# Redesigning a minibinder for a Paenibacillus acetyltransferase

The target is a protein N-acetyltransferase of the RimJ/RimL family from Paenibacillus, or possibly one domain of it. The binding site combines an exposed beta strand with neighboring helices and loops, offering backbone hydrogen bonds, hydrophobic surface and some charged side chains.

Target sequence: MEELRPWLPFAENIPTLEESEASVRKARLQFLERSDLMLHLRDKASDEFVGSSGLHRMDWNARSFEIGYWVRTSRSGEGLVTEAVRGIEQFAIVHLQANRLEIRCDTRNVRSASVAKRLGYTQEGILRRIKRDRTDAWVDMIIFSKVRGIEFD

Starting 76-residue binder: MRRRRRPSFSVPRLYLLLPFPIEVPEEVEEVLEEIERRHRRPADVIEELRRRGYRRLVAAFEGGLEGIAEFLRRRR

This is the structural model for those sequences.
């Protein structure tokens, strides 16, 4: 994925060809609806866009949020996702009063599952054949969680 | 002056940013312009907004975790 528009005003002249109006409009609508928080990850040292993370499927009655994440292949293995997710979970716990944080990952996605385990999430189970991927193969999803009163206070 | 804010927060090596700016309503923008004519320093503008009870706009100016959280916690 190519560089996206930076959050700093003085970087407005950086190309935004990878950022589509539809993608940004969707993210804004979901944020205004309080159903999704999409965040771009930018490296402080290099000013490079490195990926995305956020809170998804936000349930305000339960205060339960799903954490999603991805990092550019060129930046994988540097612990950046772990660092971002740690920050996002603290934000949700402290500022949104989260009761449950959830990570879902394809059973084939060892790297994503390793992030959840490294961060202390508890595996609750596997949802079998929850959907099909692009090749029409079945997807099994691992469900990881942290719950207030158990994994955090 | 009309201001567009992209609230963010940070961790040791990364900024985590909203991919879109937040705009203020036109009537609030007029109040902001009035205040900015009287106060040239950002801190003074923020203090005046706080004194007038514009909590959302103060959050947008200060940015960061508190601004994002305050917006998400409110239903309006």
């Amino acid at each position: 994925m190519e560089e996206l528009r930076p959050w700093l005003p003085f970087a407005e002249n950086i190309p935004t060809l990878e950022e589509s109006e539809a993608s940004v409009r969707k993210a804004r609508l979901q944020f205004l609806e309080r159903s999704d928080l999409m965040l771009h990850l930018r490296d402080k040292a290099s000013d490079e866009f490195v990926g995305s993370s956020g809170l998804h499927r936000m349930d305000w009655n339960a205060r339960s949020f799903e954490i999603g994440y991805w990092v550019r292949t060129s930046r994988s293995g540097e612990g950046l996702v772990t660092e971002a997710v740690r920050g996002i979970e603290q934000f949700a716990i402290v500022h949104l009063q989260a009761n449950r944080l959830e990570i879902r990952c394809d059973t084939r996605n060892v790297r994503s599952a390793s992030v959840a385990k490294r961060l202390g999430y508890t595996q609750e189970g596997i949802l079998r054949r929850i959907k099909r991927d692009r090749t029409d193969a079945w997807v099994d999803m691992i469900i990881f969680s942290k719950v207030r009163g158990i994994e955090f206070d | 002056m009309r201001r567009r804010r992209r609230p963010s927060f940070s961790v040791p090596r990364l900024y985590l940013l909203l991919p879109f700016p937040i705009e203020v309503p036109e009537e609030v923008e007029e109040v902001l312009e009035e205040i900015e004519r009287r106060h040239r320093r950002p801190a003074d503008v923020i203090e005046e907004l706080r004194r007038r009870g514009y909590r959302r706009l103060v959050a947008a100016f200060e940015g960061g975790l508190e601004g994002i959280a305050e917006f998400l916690r409110r239903r309006r």

All structures and binding effects here are computed, and none has been tested experimentally.

At the start, binder residues 13 to 17 pair with the target backbone at H40, R42 and K44, while the binder's third helix lies against target F31, F91 and H95. Each step changes the working design, meaning the best binder so far, and is compared with it.

## 1. What do V to T at position 11 and L to V at position 14 do?

Result: Predicted binding is about the same, so the working design stays.

In a binder loop, T11 keeps valine's contacts and adds a hydrogen bond to target E83. The smaller V14, on the pairing strand, still reaches target L41 and L80. Losses nearby may offset the new bond: binder P12 gives up a backbone hydrogen bond to target K44, and binder R13 stops packing against target E83.

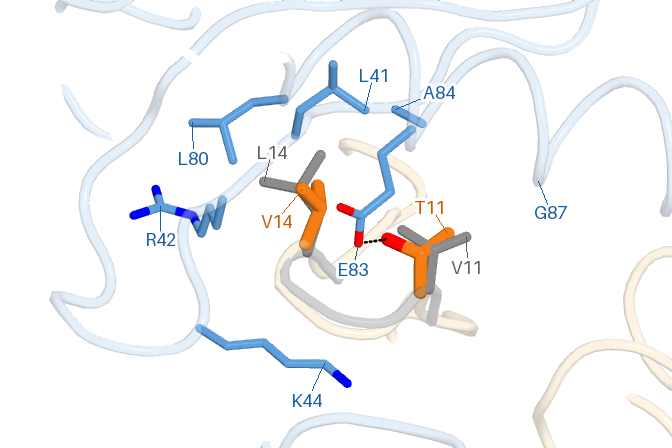
Positions 11 (V to T) and 14 (L to V), with old side chains gray, new ones orange, and target residues including L41, L80 and E83 blue. Throughout, dashed lines are the polar contacts of just the one model drawn; the text follows the consensus of the predictions, so the two can differ.

## 2. What about F to V at position 9, S to R at position 10 and E to A at position 66?

Result: The modelled interaction is essentially unchanged, and the changes are set aside.

The binder shifts, and its strand residue 9 trades target L39 for G87 while keeping F91. Binder R10 loses serine's hydrogen bond to target K44. Position 66 only grazes target H95 with either side chain.

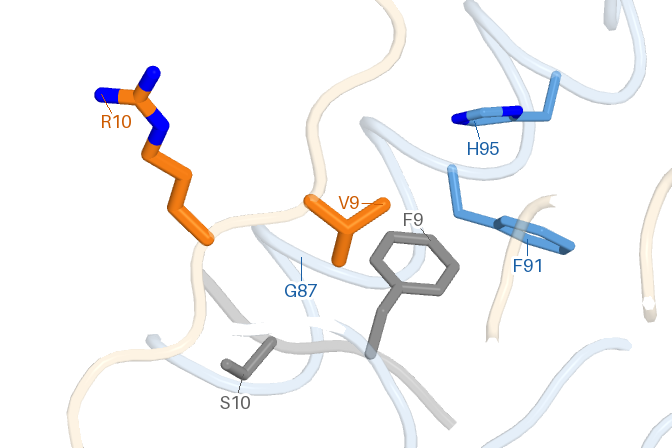
Positions 9 (F to V) and 10 (S to R) near target G87, F91 and H95, with the old binder overlaid on the new pose.

## 3. How do P to V at position 12 and L to M at position 17 fare?

Result: This variant is predicted to bind worse and is dropped.

Beforehand, binder P12 rests against target E83, and binder L17 pairs with the backbone of target H40. The variant cannot be placed reliably, so its contacts are unknown. Losing proline may loosen the loop, but either change could be responsible.

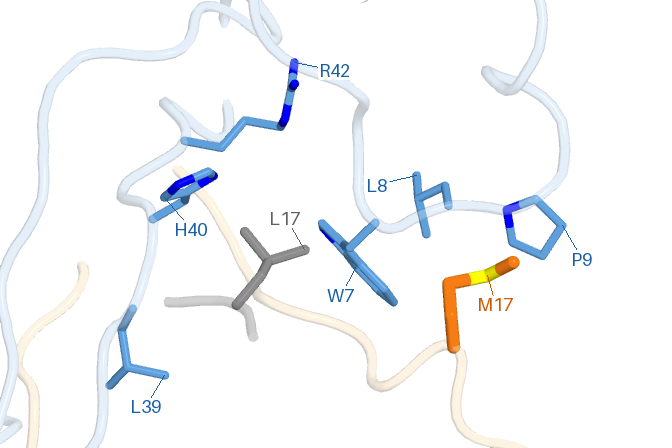
L to M at position 17, overlaid on the earlier pose near target L39, H40 and R42.

## 4. What does V to T at position 11 do alone?

Result: The design is expected to bind about equally well, and the change is not kept.

Threonine resembles valine in shape but carries a hydroxyl, and it again hydrogen bonds to target E83. As in step 1, binder P12 loses its backbone hydrogen bond to target K44 and binder R13 loses its packing against target E83, so this trade needs no change at position 14.

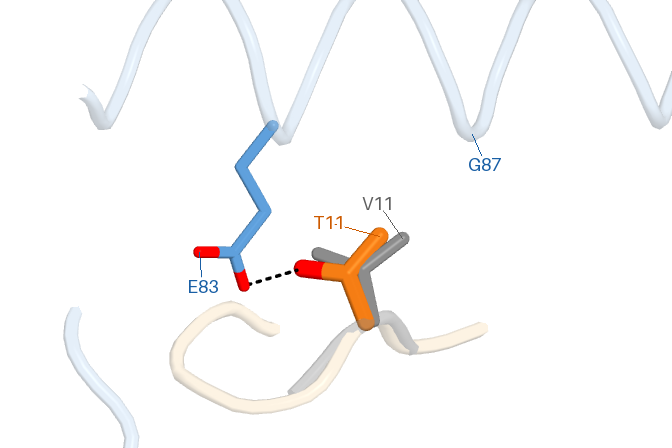
V to T at position 11 beside target E83 and G87.

## 5. What follows from R to Y at position 5, V to T at position 11 and L to V at position 14?

Result: The combination is predicted to bind better and becomes the working design.

Binder T11 and V14 behave as in step 1, which leaves Y5 as the deciding difference. Yet neither arginine nor tyrosine at this position on the first strand makes lasting contact with the target, so the contacts do not explain the gain.

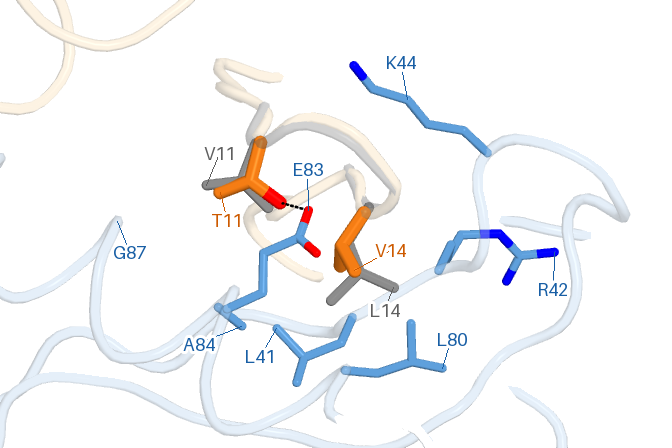
Positions 11 (V to T) and 14 (L to V) among target L41, K44, L80 and E83.

## 6. What happens with V to Y at position 14, L to F at position 17 and P to L at position 19?

Result: The modelled interaction gets much weaker, and all three are discarded.

In the working design, V14 touches target L41 and L80, L17 touches target R42, and P19 touches target M38 and H40. Three bulkier side chains may crowd this closely paired stretch, though the variant yields no trustworthy pose in which to check.

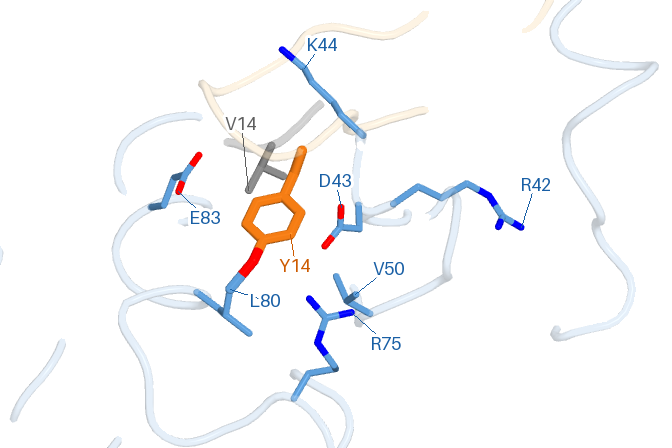
V to Y at position 14, with target R42, K44, L80 and E83.

## 7. What about V to S at position 45, R to E at position 51 and F to E at position 71?

Result: This is expected to be a stronger binder, and all three changes carry forward.

Positions 45 and 51 have no consistent target partner before or after. On the binder's third helix, E71 keeps phenylalanine's contact with target F31 but loses L32. A more polar, less positive surface may suit this arginine-rich binder, but no new contact accounts for the gain.

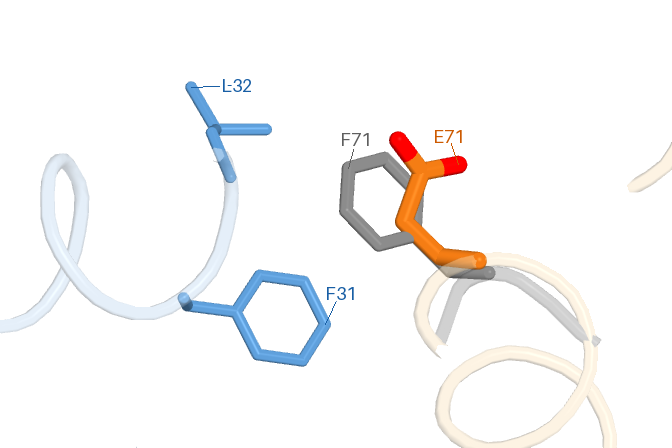
F to E at position 71 beside target F31 and L32.

## 8. What do R to A at position 55 and V to K at position 58 do?

Result: The modelled interaction gets stronger, making this the working design.

Both sit on the binder's second helix, where position 55 stays clear of the target. Unlike valine, the long K58 reaches target F91 and H95 and hydrogen bonds to the H95 backbone. The pose also shifts: binder Y15 gains a hydrogen bond to target D47, while binder I68 leaves target L37 and F91. Lysine's reach is a plausible cause, though it is not tested alone.

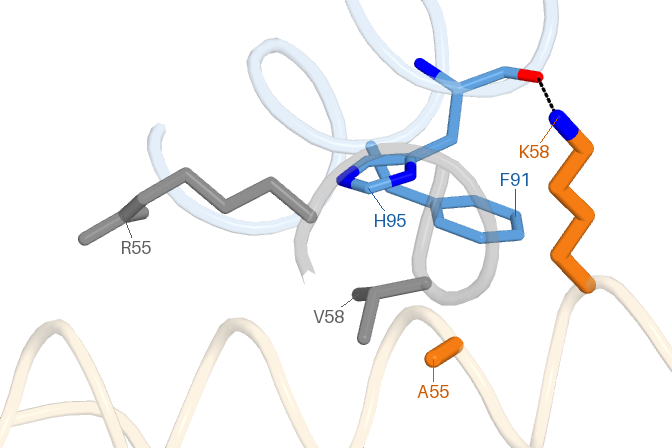
Positions 55 (R to A) and 58 (V to K) with target F91 and H95, the old binder overlaid on the new pose.

## 9. How do A to F at position 60, F to I at position 61 and G to E at position 64 fare?

Result: The variant is predicted to bind worse, so the working design stands.

Binder F61, on the second helix, nestles among target F31, R34, L37, M58 and W60. Isoleucine loses the packing with R34 and M58, although it gains F91 and a backbone hydrogen bond to R34. The aromatic ring may fill this patch better. Binder positions 60 and 64 hardly meet the target but could also contribute.

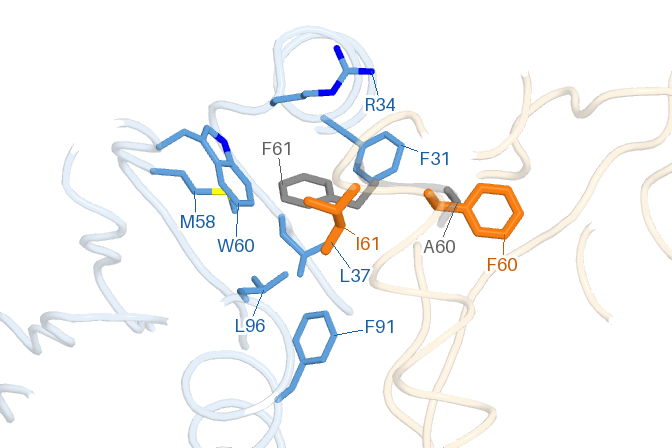
Positions 60 (A to F) and 61 (F to I) near target F31, L37, M58 and W60.

## 10. What comes of H to A at position 39 and I to T at position 46?

Result: A weaker binder is expected, and neither change is kept.

Binder position 39, on the first helix, is off the interface. T46 loses isoleucine's faint contact with target K44, and binder F20 slips off target V24. Such small differences suggest an indirect effect, perhaps through the binder's fold.

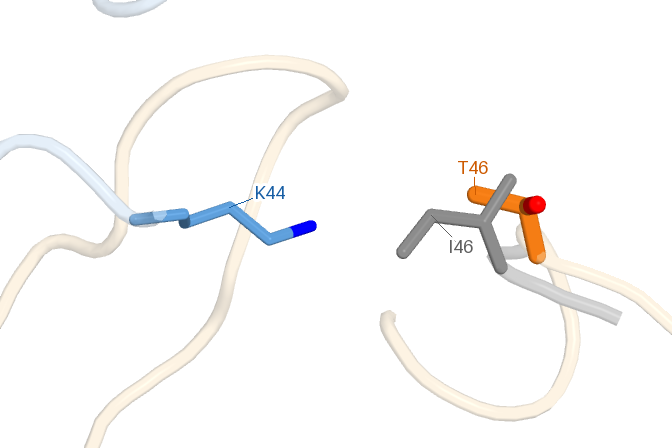
I to T at position 46 near target K44.

## 11. What about F to I at position 9, Y to W at position 15 and L to V at position 16?

Result: The modelled interaction weakens, and the set is dropped.

Binder I9 touches only target F91, where phenylalanine reaches L39, G87 and I88. Binder W15 keeps its backbone pairing but loses side-chain packing with target R42 and, lacking tyrosine's hydroxyl, the hydrogen bond to target D47. V16 retains leucine's partners, making the other two strand changes the likelier causes.

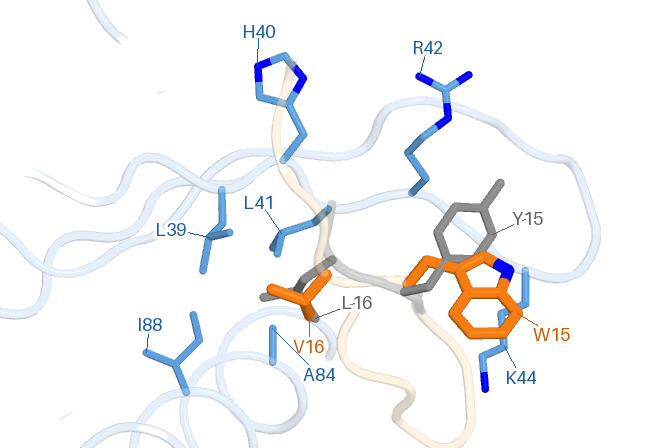
Positions 15 (Y to W) and 16 (L to V) against target L39, L41, R42 and K44.

## 12. What does P to G at position 42 do?

Result: The design is predicted to bind worse, so proline stays.

Neither residue in this binder loop holds on to the target, yet the pose shifts. Proline restricts the backbone and glycine frees it, so the loop may help position the second helix that follows.

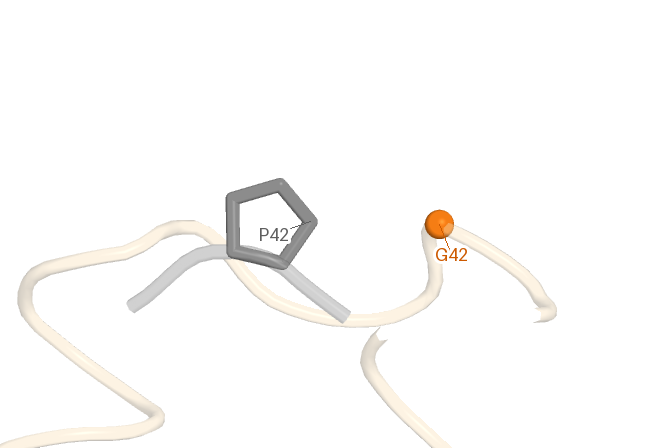
P to G at position 42, with the old binder overlaid on the new pose.

## 13. What happens with L to V at position 17, I to T at position 22 and E to Q at position 62?

Result: This is expected to be a weaker binder and is set aside.

Binder V17 preserves the backbone bond to target H40 but loses leucine's packing against H40 and R42. The smaller, polar T22 only brushes target F31, and Q62 loses glutamate's marginal contacts. Hydrogen bonds to target R28 and Q90 disappear elsewhere, so the cost may be shared.

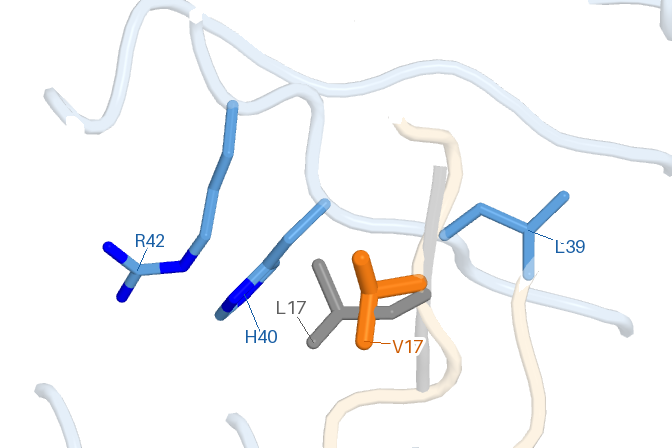
L to V at position 17 beside target L39, H40 and R42.

## 14. What does F to V at position 9 do alone?

Result: The modelled interaction gets weaker, and F9 remains.

Valine loses target L39 and I88, keeps G87 and picks up F91. As the pose shifts, binder L17 and L18 also lose packing. The same change is part of a neutral set in step 2, so the ring's value seems to depend on the surrounding sequence and pose.

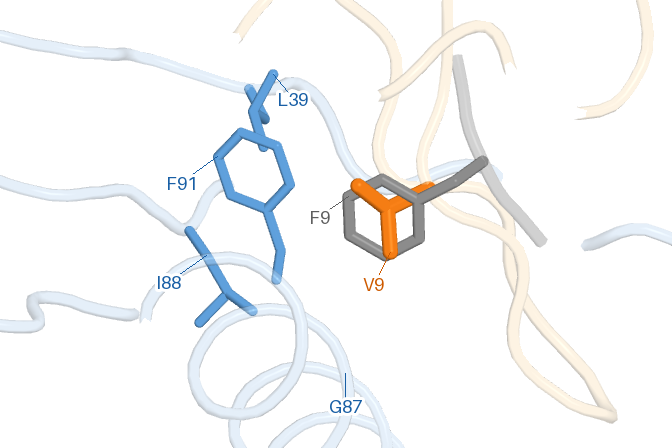
F to V at position 9 among target L39, G87, I88 and F91.

## 15. How do P to D at position 12, P to Y at position 19 and F to I at position 61 fare?

Result: Together they are predicted to bind worse, and none is adopted.

Binder D12 puts a negative charge beside target E83, where repulsion is likely. Binder I61 again loses packing with target R34 and M58. Y19 gains hydrogen bonds to target M38 and S52, a reminder that new contacts at one position need not improve the whole design.

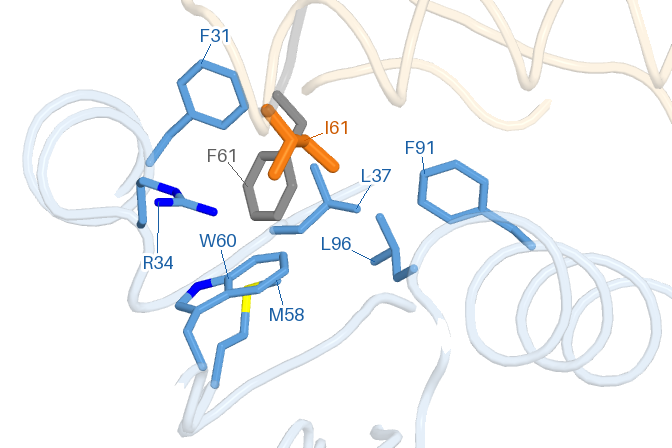
F to I at position 61 among target F31, R34, M58 and W60.

## 16. What does L to E at position 65 do?

Result: The variant is predicted to bind better and becomes the working design.

Leucine on the binder's third helix touches target L32, whereas glutamate has no steady partner. Contacts alone do not explain the gain. Glutamate may be more comfortable facing water, and its negative charge generally suits the beginning of a helix.

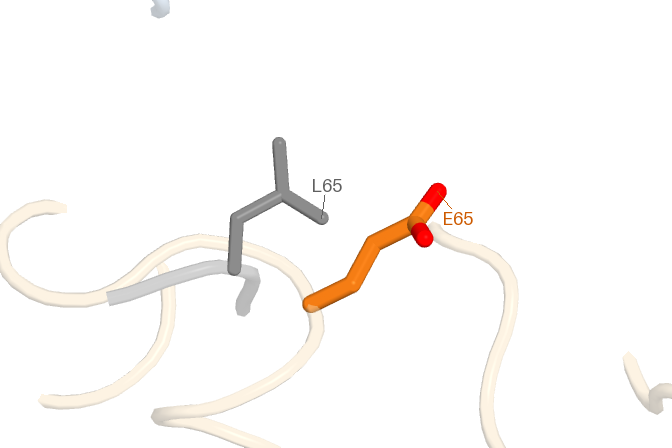
L to E at position 65, with the old binder overlaid on the new pose.

## 17. What about H to A at position 39, P to G at position 42 and R to W at position 56?

Result: A weaker binder is expected, so the working design is unchanged.

None of these binder positions engages the target before or after. The first two changes also appear in the setbacks of steps 10 and 12, and any effect probably runs through the binder's own structure.

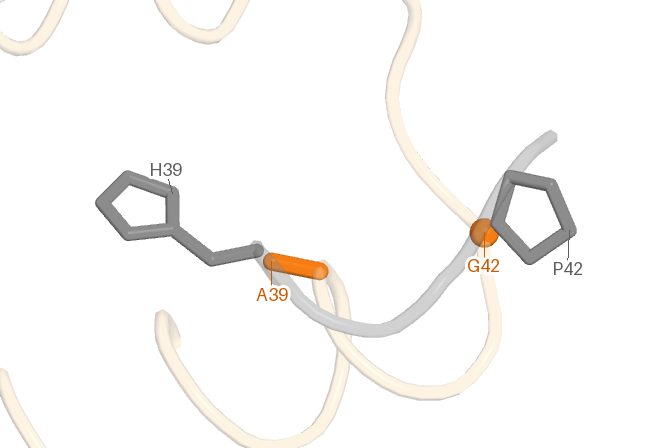
Positions 39 (H to A) and 42 (P to G), with the old binder overlaid on the new pose.

## 18. What does R to W at position 56 do alone?

Result: The modelled interaction gets far weaker, and arginine stays.

Neither side chain makes lasting target contact, but binder I22 loses its packing against target F31. A bulky ring might disturb the second helix or its surroundings. The contacts do not explain why the penalty is larger here than in step 17.

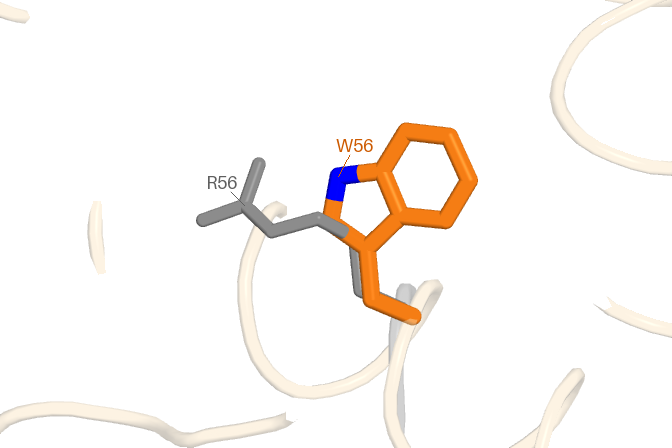
R to W at binder position 56.

## The final design and what the target wants

The best design comes from step 16 and is predicted to bind far better than the start. It carries Y5, T11 and V14 from step 5, S45, E51 and E71 from step 7, A55 and K58 from step 8, and E65.

Final sequence: MRRRYRPSFSTPRVYLLLPFPIEVPEEVEEVLEEIERRHRRPADSIEELRERGYARLKAAFEGGEEGIAEELRRRR

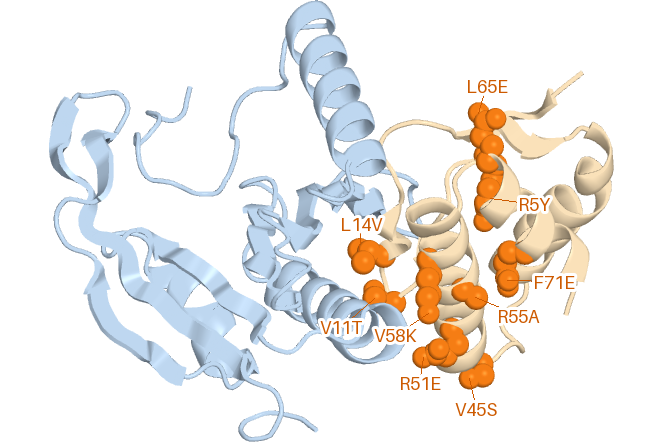
The final complex, with the target pale blue, the binder pale orange and side chains that differ from the start as orange spheres.

The predictions favor a binder whose R13, Y15 and L17 pair with the backbone of target K44, R42 and H40. Hydrophobic side chains support that pairing: an aromatic F9 and aliphatic L16 against target L39 and I88, a leucine-length residue at 17, and L18, F20 and I22 around target F31. Near target E83, they favor keeping binder P12 and the positively charged R13, with valine or threonine tolerated at 11.

The binder's second helix supplies the other contact surface. Its Y54, L57 and long-reaching K58 cover target F91, its E51 now hydrogen bonds to target Q90 and H95, and its aromatic F61 sits between target F31 and W60. On the binder's third helix, glutamate is favored over leucine at 65.

The predictions disfavor glycine at binder position 42, tryptophan at 56 and, in the later pose, valine at 9. With less certainty, because those changes come in groups, they also argue against replacing P12, shrinking L17 or F61, and enlarging positions 14, 17 and 19 together.